The target is a bacterial integron gene cassette protein.

Target sequence: MLHNNKSKTRKHMDPIQEYVSSVMKHAKLADLPDDLRSGIQDQLTVLAYRRIGVLVVTELGEKNSGEFMQLIERNPAEMDHVAINEFLTKHIDRFDVKLQEALGSLAADFIQKLHGAVR

Starting nanobody, numbered sequentially along the chain: EVQLVESGGGLVQPGGSLRLSCAASGRSVSVYSVGWFRQAPGQEREFVALIEGSDGSTDYSDSAKGRFTISRDNAKNTVYLQMNSLKPEDTGVYFCAARYPFFNAFAYWGQGTQVTVSS

All structures and outcomes here come from a prediction model and its interface score, and none has been confirmed by experiment.

Step 1 changes the binder's tyrosine 32 to alanine and tyrosine 100 to asparagine. The variant comes out far behind the starting design in the prediction, with no reliable pose. Tyr32, in the CDR1 loop, only grazes the target's Glu101. Tyr100, in CDR3, lies against the target's Gln100, Glu101, Gly104 and Ser105, with a hydrogen bond to Glu101 and a backbone one to Gln100. Losing that broad ring is the likelier cost, though the swaps are not separated.

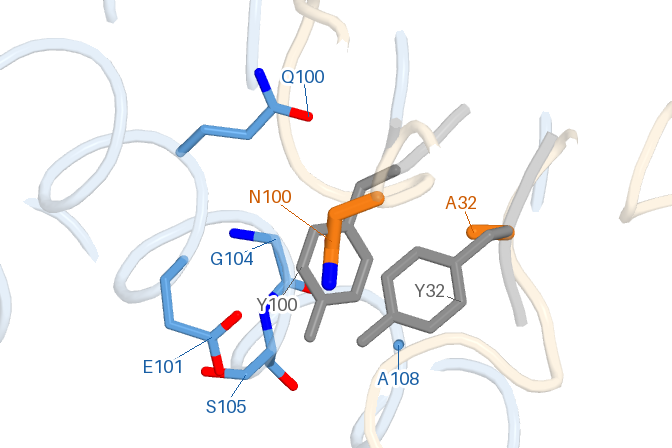
Tyrosine 100 to asparagine and tyrosine 32 to alanine are laid onto the earlier pose, with old side chains gray, new ones orange and the target's Gln100, Glu101 and Gly104 blue. Throughout, dashed lines are the polar contacts of just the one model drawn; the text follows the consensus of the predictions, so the two can differ.

Step 2 swaps the binder's phenylalanine 102 to tyrosine and tyrosine 108 to aspartate, both in CDR3. By the score it is far inferior, and its placement is uncertain. Phe102 covers the target's Val23, His26, Gly104, Ala107 and Ile111, a largely nonpolar patch. Tyr108 hydrogen-bonds to the target's Glu101, which an aspartate could instead repel.

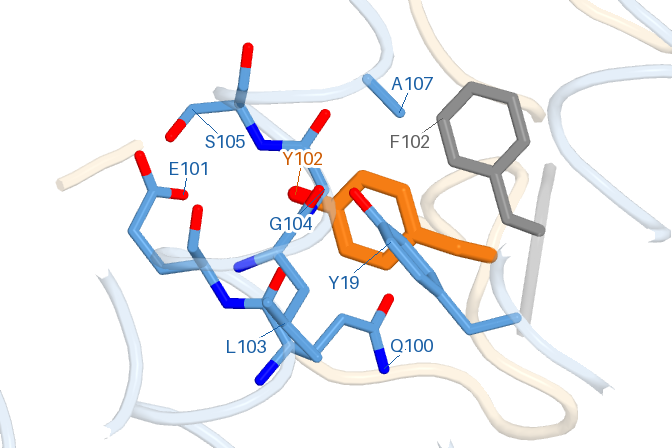
Phenylalanine 102 to tyrosine is overlaid on the earlier pose near the target's Tyr19, Leu103 and Ala107.

In step 3, the binder's phenylalanine 102 goes to serine and alanine 107 to tryptophan. The prediction puts it far behind and cannot place it with confidence. Serine offers little to the nonpolar patch under Phe102, while tryptophan may crowd the spot where the binder's small Ala107, in CDR3, meets the target's Val97 and Gln100.

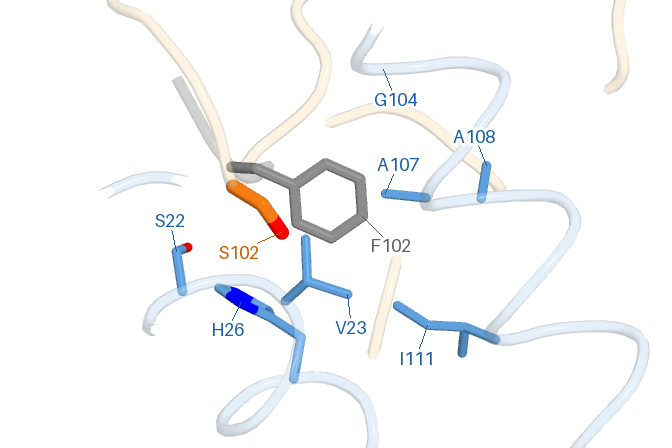
Phenylalanine 102 to serine is set on the earlier pose beside the target's Val23, His26 and Ile111.

Step 4 takes the binder's tyrosine 100 to leucine and alanine 107 to glycine. The result is far inferior by the score and lacks a dependable pose. Leucine has neither the flat ring nor the hydroxyl that Tyr100 presents to the target. Glycine removes the methyl group next to the target's Val97 and may loosen the loop.

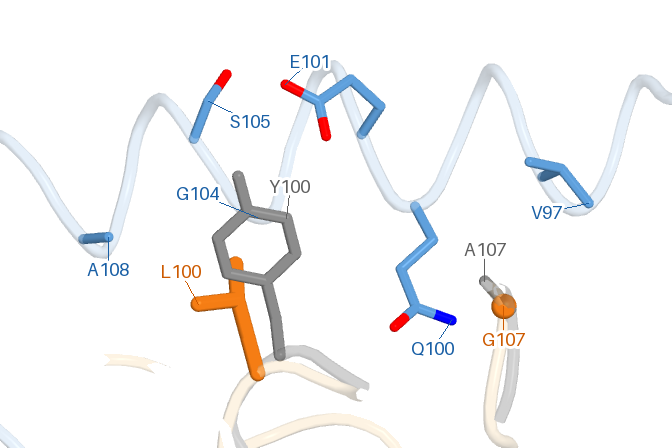
Tyrosine 100 to leucine and alanine 107 to glycine appear on the earlier pose with the target's Val97, Gln100 and Glu101.

Step 5 pairs tyrosine 100 to glutamine with asparagine 104 to aspartate in the binder's CDR3. It falls far behind in the prediction, with no trustworthy pose. Glutamine can form hydrogen bonds but probably cannot cover the target's helix as a ring does. The binder's Asn104 has no consistent target contact, so the contacts say nothing about the added charge.

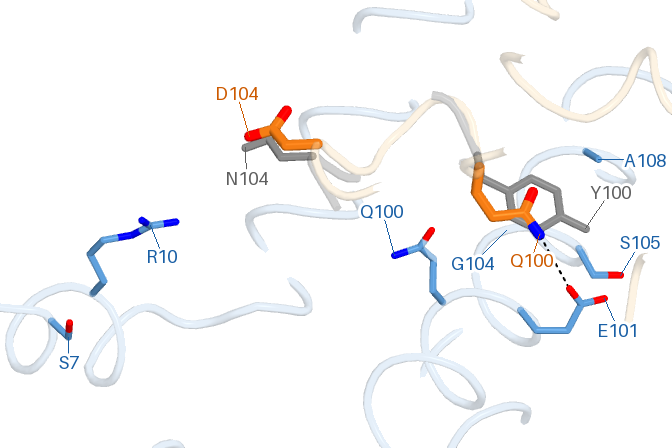
Tyrosine 100 to glutamine and asparagine 104 to aspartate are shown with the target's Arg10, Gln100 and Glu101.

For step 6, the binder's tyrosine 32 becomes leucine and tyrosine 100 becomes asparagine. The score rates it far inferior, and the pose is unresolved. Leucine keeps more bulk at position 32 than alanine did in step 1, to no visible benefit. The shared loss of Tyr100 may explain both results, although both variants also lack Tyr32.

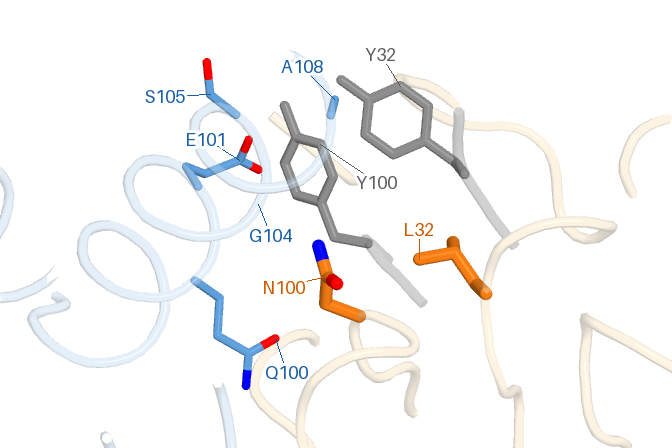
Tyrosine 100 to asparagine and tyrosine 32 to leucine are drawn near the target's Gln100, Glu101 and Ser105.

Step 7 changes the binder's tyrosine 100 to serine and tyrosine 108 to tryptophan. This pair comes out far behind, without a credible predicted pose. Both tyrosines hydrogen-bond to the target's Glu101. Serine is probably too short to reach it, and tryptophan carries its donor in a different place, so both bonds are at risk.

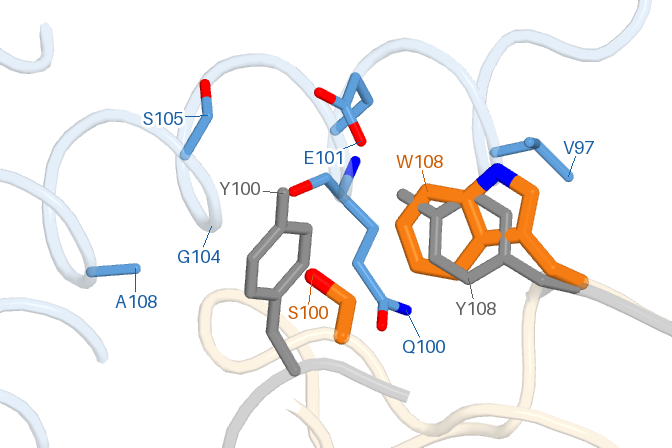
Tyrosine 100 to serine and tyrosine 108 to tryptophan are laid onto the earlier pose by the target's Val97, Gln100 and Glu101.

In step 8, the binder's tyrosine 100 goes to arginine and phenylalanine 102 to valine. It is far inferior by the score, and no position on the target is convincing. Arginine could in principle pair with the target's Glu101, but the variant gives up two rings that lie across the surface around the target's Gly104. A flexible charged chain and a short branched one may fill that space poorly.

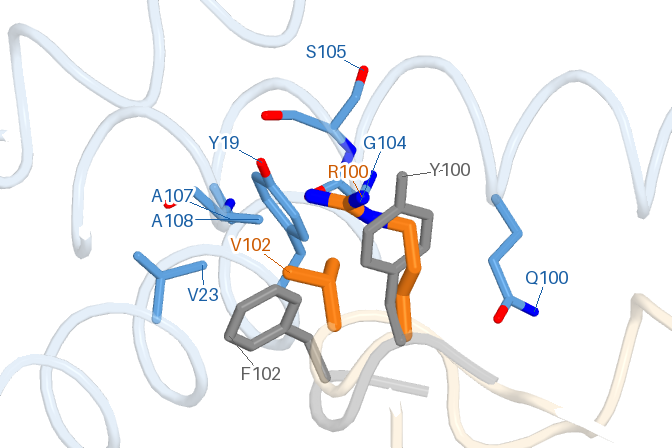
Tyrosine 100 to arginine and phenylalanine 102 to valine are overlaid on the earlier pose near the target's Val23, Gln100 and Gly104.

Step 9 swaps the binder's arginine 27 to leucine and tyrosine 108 to tryptophan. The prediction leaves it far behind and its docking in doubt. Arg27, in CDR1, forms a salt bridge with the target's Asp109 that leucine cannot make, and Tyr108's bond to the target's Glu101 is disturbed too. Tyr100 and Phe102 are intact here, which suggests that these polar links also matter.

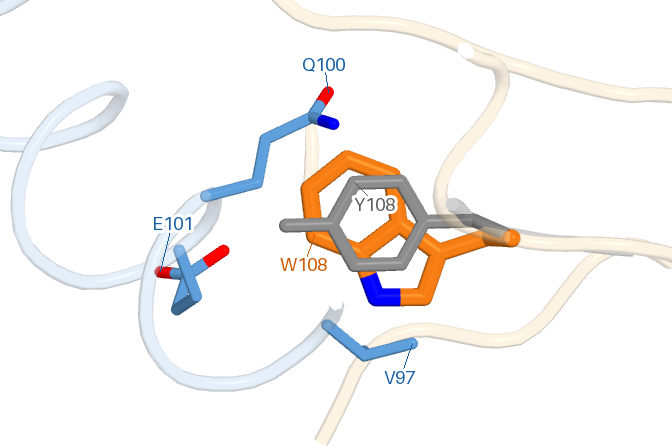
Tyrosine 108 to tryptophan is placed on the earlier pose beside the target's Val97, Gln100 and Glu101.

Step 10 combines tyrosine 100 to serine with phenylalanine 102 to tyrosine in the binder. The score marks it as far inferior, with an unreliable pose. Position 102 keeps a ring for the patch around the target's Val23, whereas position 100 loses most of its surface. Serine therefore seems the more disruptive swap, though neither is tried alone.

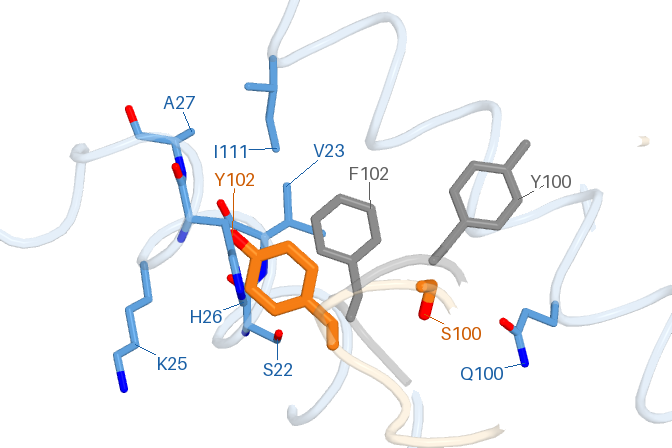
Phenylalanine 102 to tyrosine and tyrosine 100 to serine are shown on the earlier pose with the target's Val23, His26 and Gln100.

Step 11 turns the binder's arginine 99 to lysine and phenylalanine 103 to threonine, both in CDR3. It lands far behind in the prediction and finds no clear pose. Arg99 only brushes the target's Leu2 and Gln100, and lysine keeps its charge. Phe103 rests against the target's Tyr19, Gln100 and Leu103, so trading it for a small polar side chain is the more plausible cause.

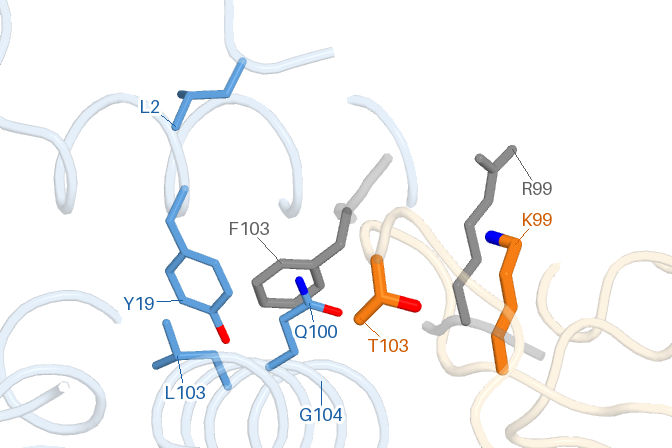
Phenylalanine 103 to threonine and arginine 99 to lysine are drawn with the target's Leu2, Tyr19 and Leu103.

With step 12, the binder's phenylalanine 102 and asparagine 104 both go to glycine. The variant is far inferior by the score and cannot be placed reliably. Nothing replaces the ring on the target's Val23, His26 and Ile111. The binder's Asn104 has no stable contact to lose, but two glycines may leave CDR3 too flexible.

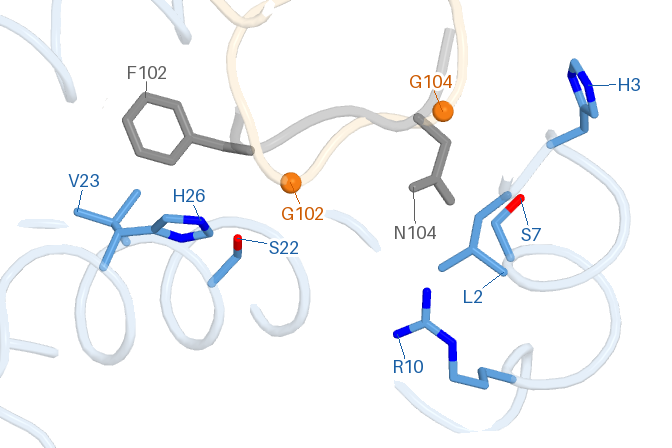
Phenylalanine 102 to glycine and asparagine 104 to glycine are set on the earlier pose near the target's Arg10, Val23 and His26.

Step 13 changes the binder's phenylalanine 106 to glutamine and tyrosine 108 to threonine. In the prediction it comes out far behind, its pose uncertain. Threonine is probably too short to keep Tyr108's hydrogen bond with the target's Glu101. Phe106, in CDR3, makes no lasting target contact, though it might support the loop from within.

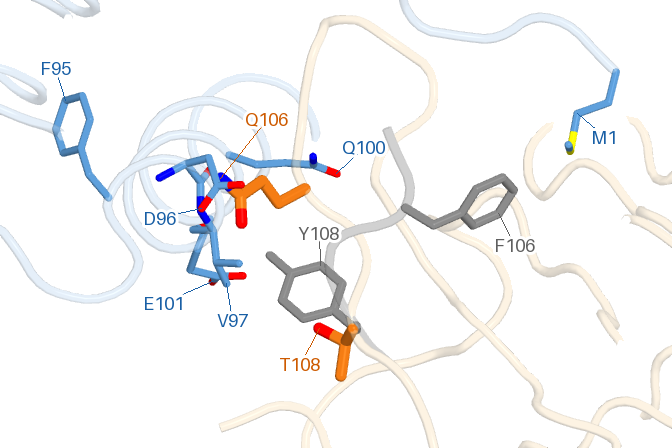
Phenylalanine 106 to glutamine and tyrosine 108 to threonine are laid onto the earlier pose by the target's Val97, Gln100 and Glu101.

In step 14, the binder's arginine 27 goes to leucine and phenylalanine 102 to tyrosine. By the score this is far inferior, with no settled pose, so the starting design remains the running best. As in step 9, leucine cannot keep the salt bridge to the target's Asp109. That loss may matter more than the hydroxyl added at position 102, but the pair does not establish it.

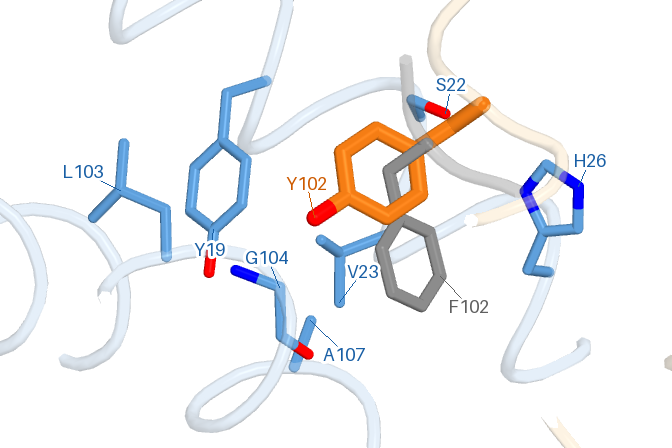
Phenylalanine 102 to tyrosine is overlaid on the earlier pose among the target's Ser22, Val23 and His26.

Step 15 swaps the binder's arginine 99 to lysine and alanine 105 to serine, both in CDR3. It comes out ahead in the prediction and becomes the running best, carrying both swaps forward. Lys99 grazes the target's Gln100 and no longer reaches its Leu2. The binder's Ser105 keeps the backbone hydrogen bond that alanine made with that glutamine, while Phe102 loses contact with the target's Gly104.

These small changes do not explain the gain, and neither swap can take the credit alone. Lysine is evidently tolerated, which points further toward the loss of Phe103 as the trouble in step 11.

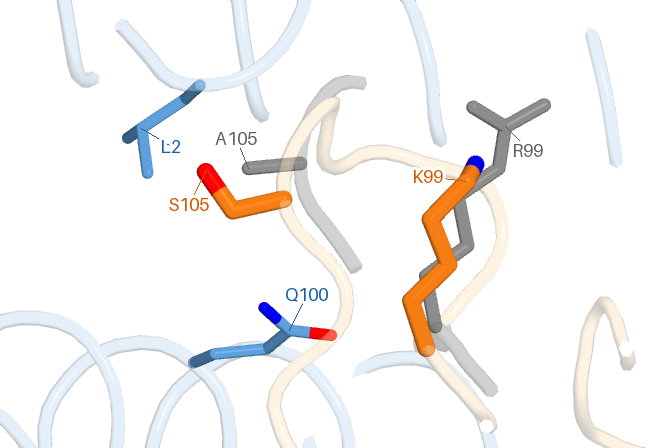
Alanine 105 to serine and arginine 99 to lysine are shown with the target's Leu2 and Gln100.

Step 16 takes the binder's serine 54 to asparagine, in CDR2, and proline 101 to phenylalanine, in CDR3. The score ranks it far inferior to the running best. Asn54 only skims the target's His26, as serine did. Phe101 presses against His26, which proline just grazed, while the neighbouring Phe102 leaves His26 and picks up the target's Tyr19 and Gly104. The binder's Glu1 also loses contact with the target's Glu101. The adjacent phenylalanines may compete for one patch, though a cost from Asn54 cannot be excluded.

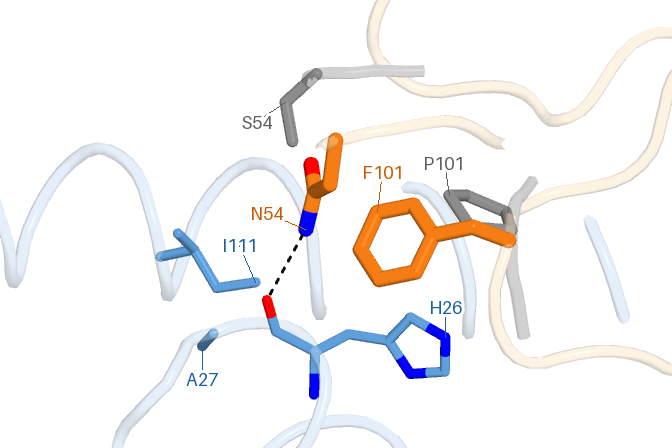
Proline 101 to phenylalanine and serine 54 to asparagine are drawn near the target's His26, Ala27 and Ile111.

Step 17 changes the binder's serine 54 to valine and phenylalanine 102 to tyrosine. It comes out about level in the prediction, and neither swap is kept. Val54 makes fuller contact with the target's His26. Tyr102 retains the target's Val23, His26 and Ala107, gives up Ser22, and adds Gly104 and Ile111, without a net benefit. Tyrosine can thus fit here, so the poor results of steps 2, 10 and 14 may owe more to their partner swaps or to the earlier background.

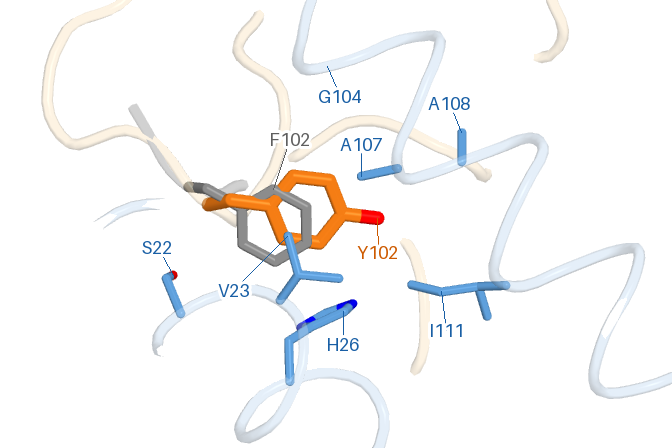
Phenylalanine 102 to tyrosine is shown among the target's Val23, His26, Ala107 and Ile111.

In step 18, the binder's arginine 27 becomes asparagine and tyrosine 100 becomes leucine. The variant is inferior by the score and docks differently. The salt bridge to the target's Asp109 disappears, leaving Asn27 in faint contact with the target's Ala108. Leu100 keeps the backbone bond to the target's Gln100 but loses the hydrogen bond to Glu101, and now lies against the target's Tyr19, Gln100 and Leu103. Those nonpolar contacts suit leucine but apparently do not repay what the two swaps remove.

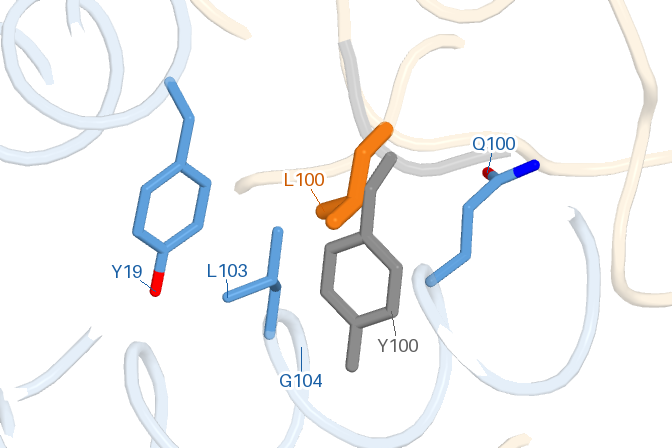
Tyrosine 100 to leucine is shown with the old binder laid onto the new pose, near the target's Tyr19, Gln100 and Leu103.

Step 19 swaps the binder's proline 101 to phenylalanine and phenylalanine 102 to histidine. It is superior by the score, and both swaps enter the running best. The pose shifts, and Phe101 covers the target's Val23, His26, Ala107 and Ile111, largely the patch that Phe102 held. His102 moves over to the target's Tyr19 and Ser22 and hydrogen-bonds to the serine.

Phe101 also appeared in step 16, with the opposite outcome, so its value seems to depend on context. A smaller, polar ring next door may leave it room while suiting the more polar surface at the target's Ser22. The comparison is imperfect because step 16 also changed position 54.

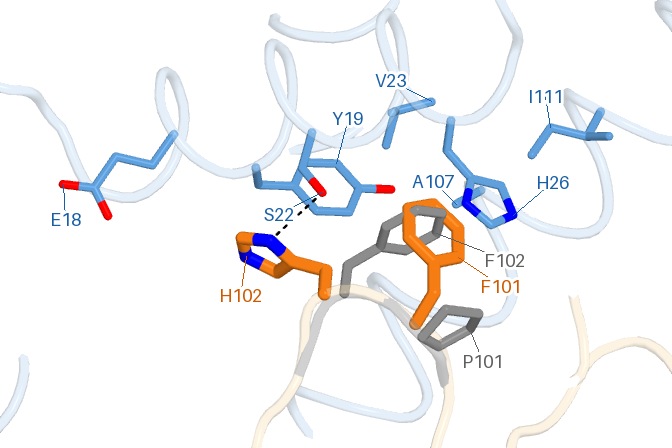
Proline 101 to phenylalanine and phenylalanine 102 to histidine are drawn with the target's Tyr19, Ser22, Val23, His26 and Ile111.

The design from step 19 is the best overall, carrying arginine 99 to lysine, proline 101 to phenylalanine, phenylalanine 102 to histidine and alanine 105 to serine. It comes out far ahead of the start in the prediction, although the modelled interface is only moderately confident.

Final sequence: EVQLVESGGGLVQPGGSLRLSCAASGRSVSVYSVGWFRQAPGQEREFVALIEGSDGSTDYSDSAKGRFTISRDNAKNTVYLQMNSLKPEDTGVYFCAAKYFHFNSFAYWGQGTQVTVSS

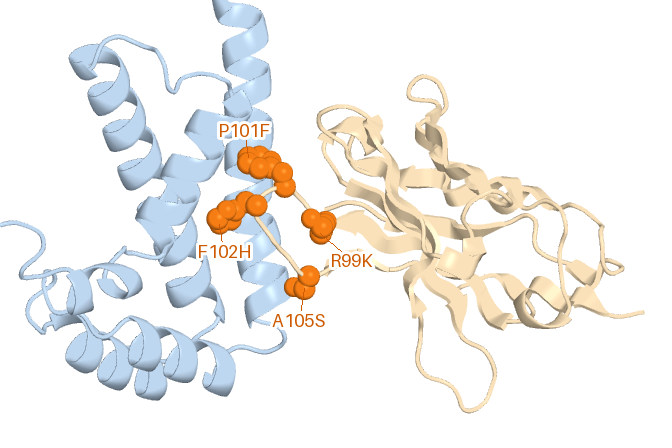
The whole final complex shows the target in pale blue and the binder in pale orange, with side chains that differ from the start as orange spheres.

On this target, the predictions favor a CDR3 that lays rings across the helical surface from Tyr19 to His26 and from Val97 to Ile111. The target's Val23, His26, Ala107 and Ile111 suit one large aromatic side chain, best supplied here by the binder's Phe101 with His102 beside it bonding to the target's Ser22. The binder's Tyr100 provides a flat face for the target's Gly104 and Ser105, Phe103 covers the target's Leu103, and a small residue at binder position 107 fits by the target's Val97.

The favored polar links are the binder's Tyr100 and Tyr108 to the target's Glu101, the binder's Arg27 to the target's Asp109, and backbone bonds from binder positions 100 and 105 to the target's Gln100. The predictions weigh against replacing Arg27, Tyr100, Phe103 or Tyr108, against leaving the nonpolar patch without a ring, and possibly against phenylalanines at both 101 and 102. Because every swap was made as part of a pair, these preferences for single positions remain inferences.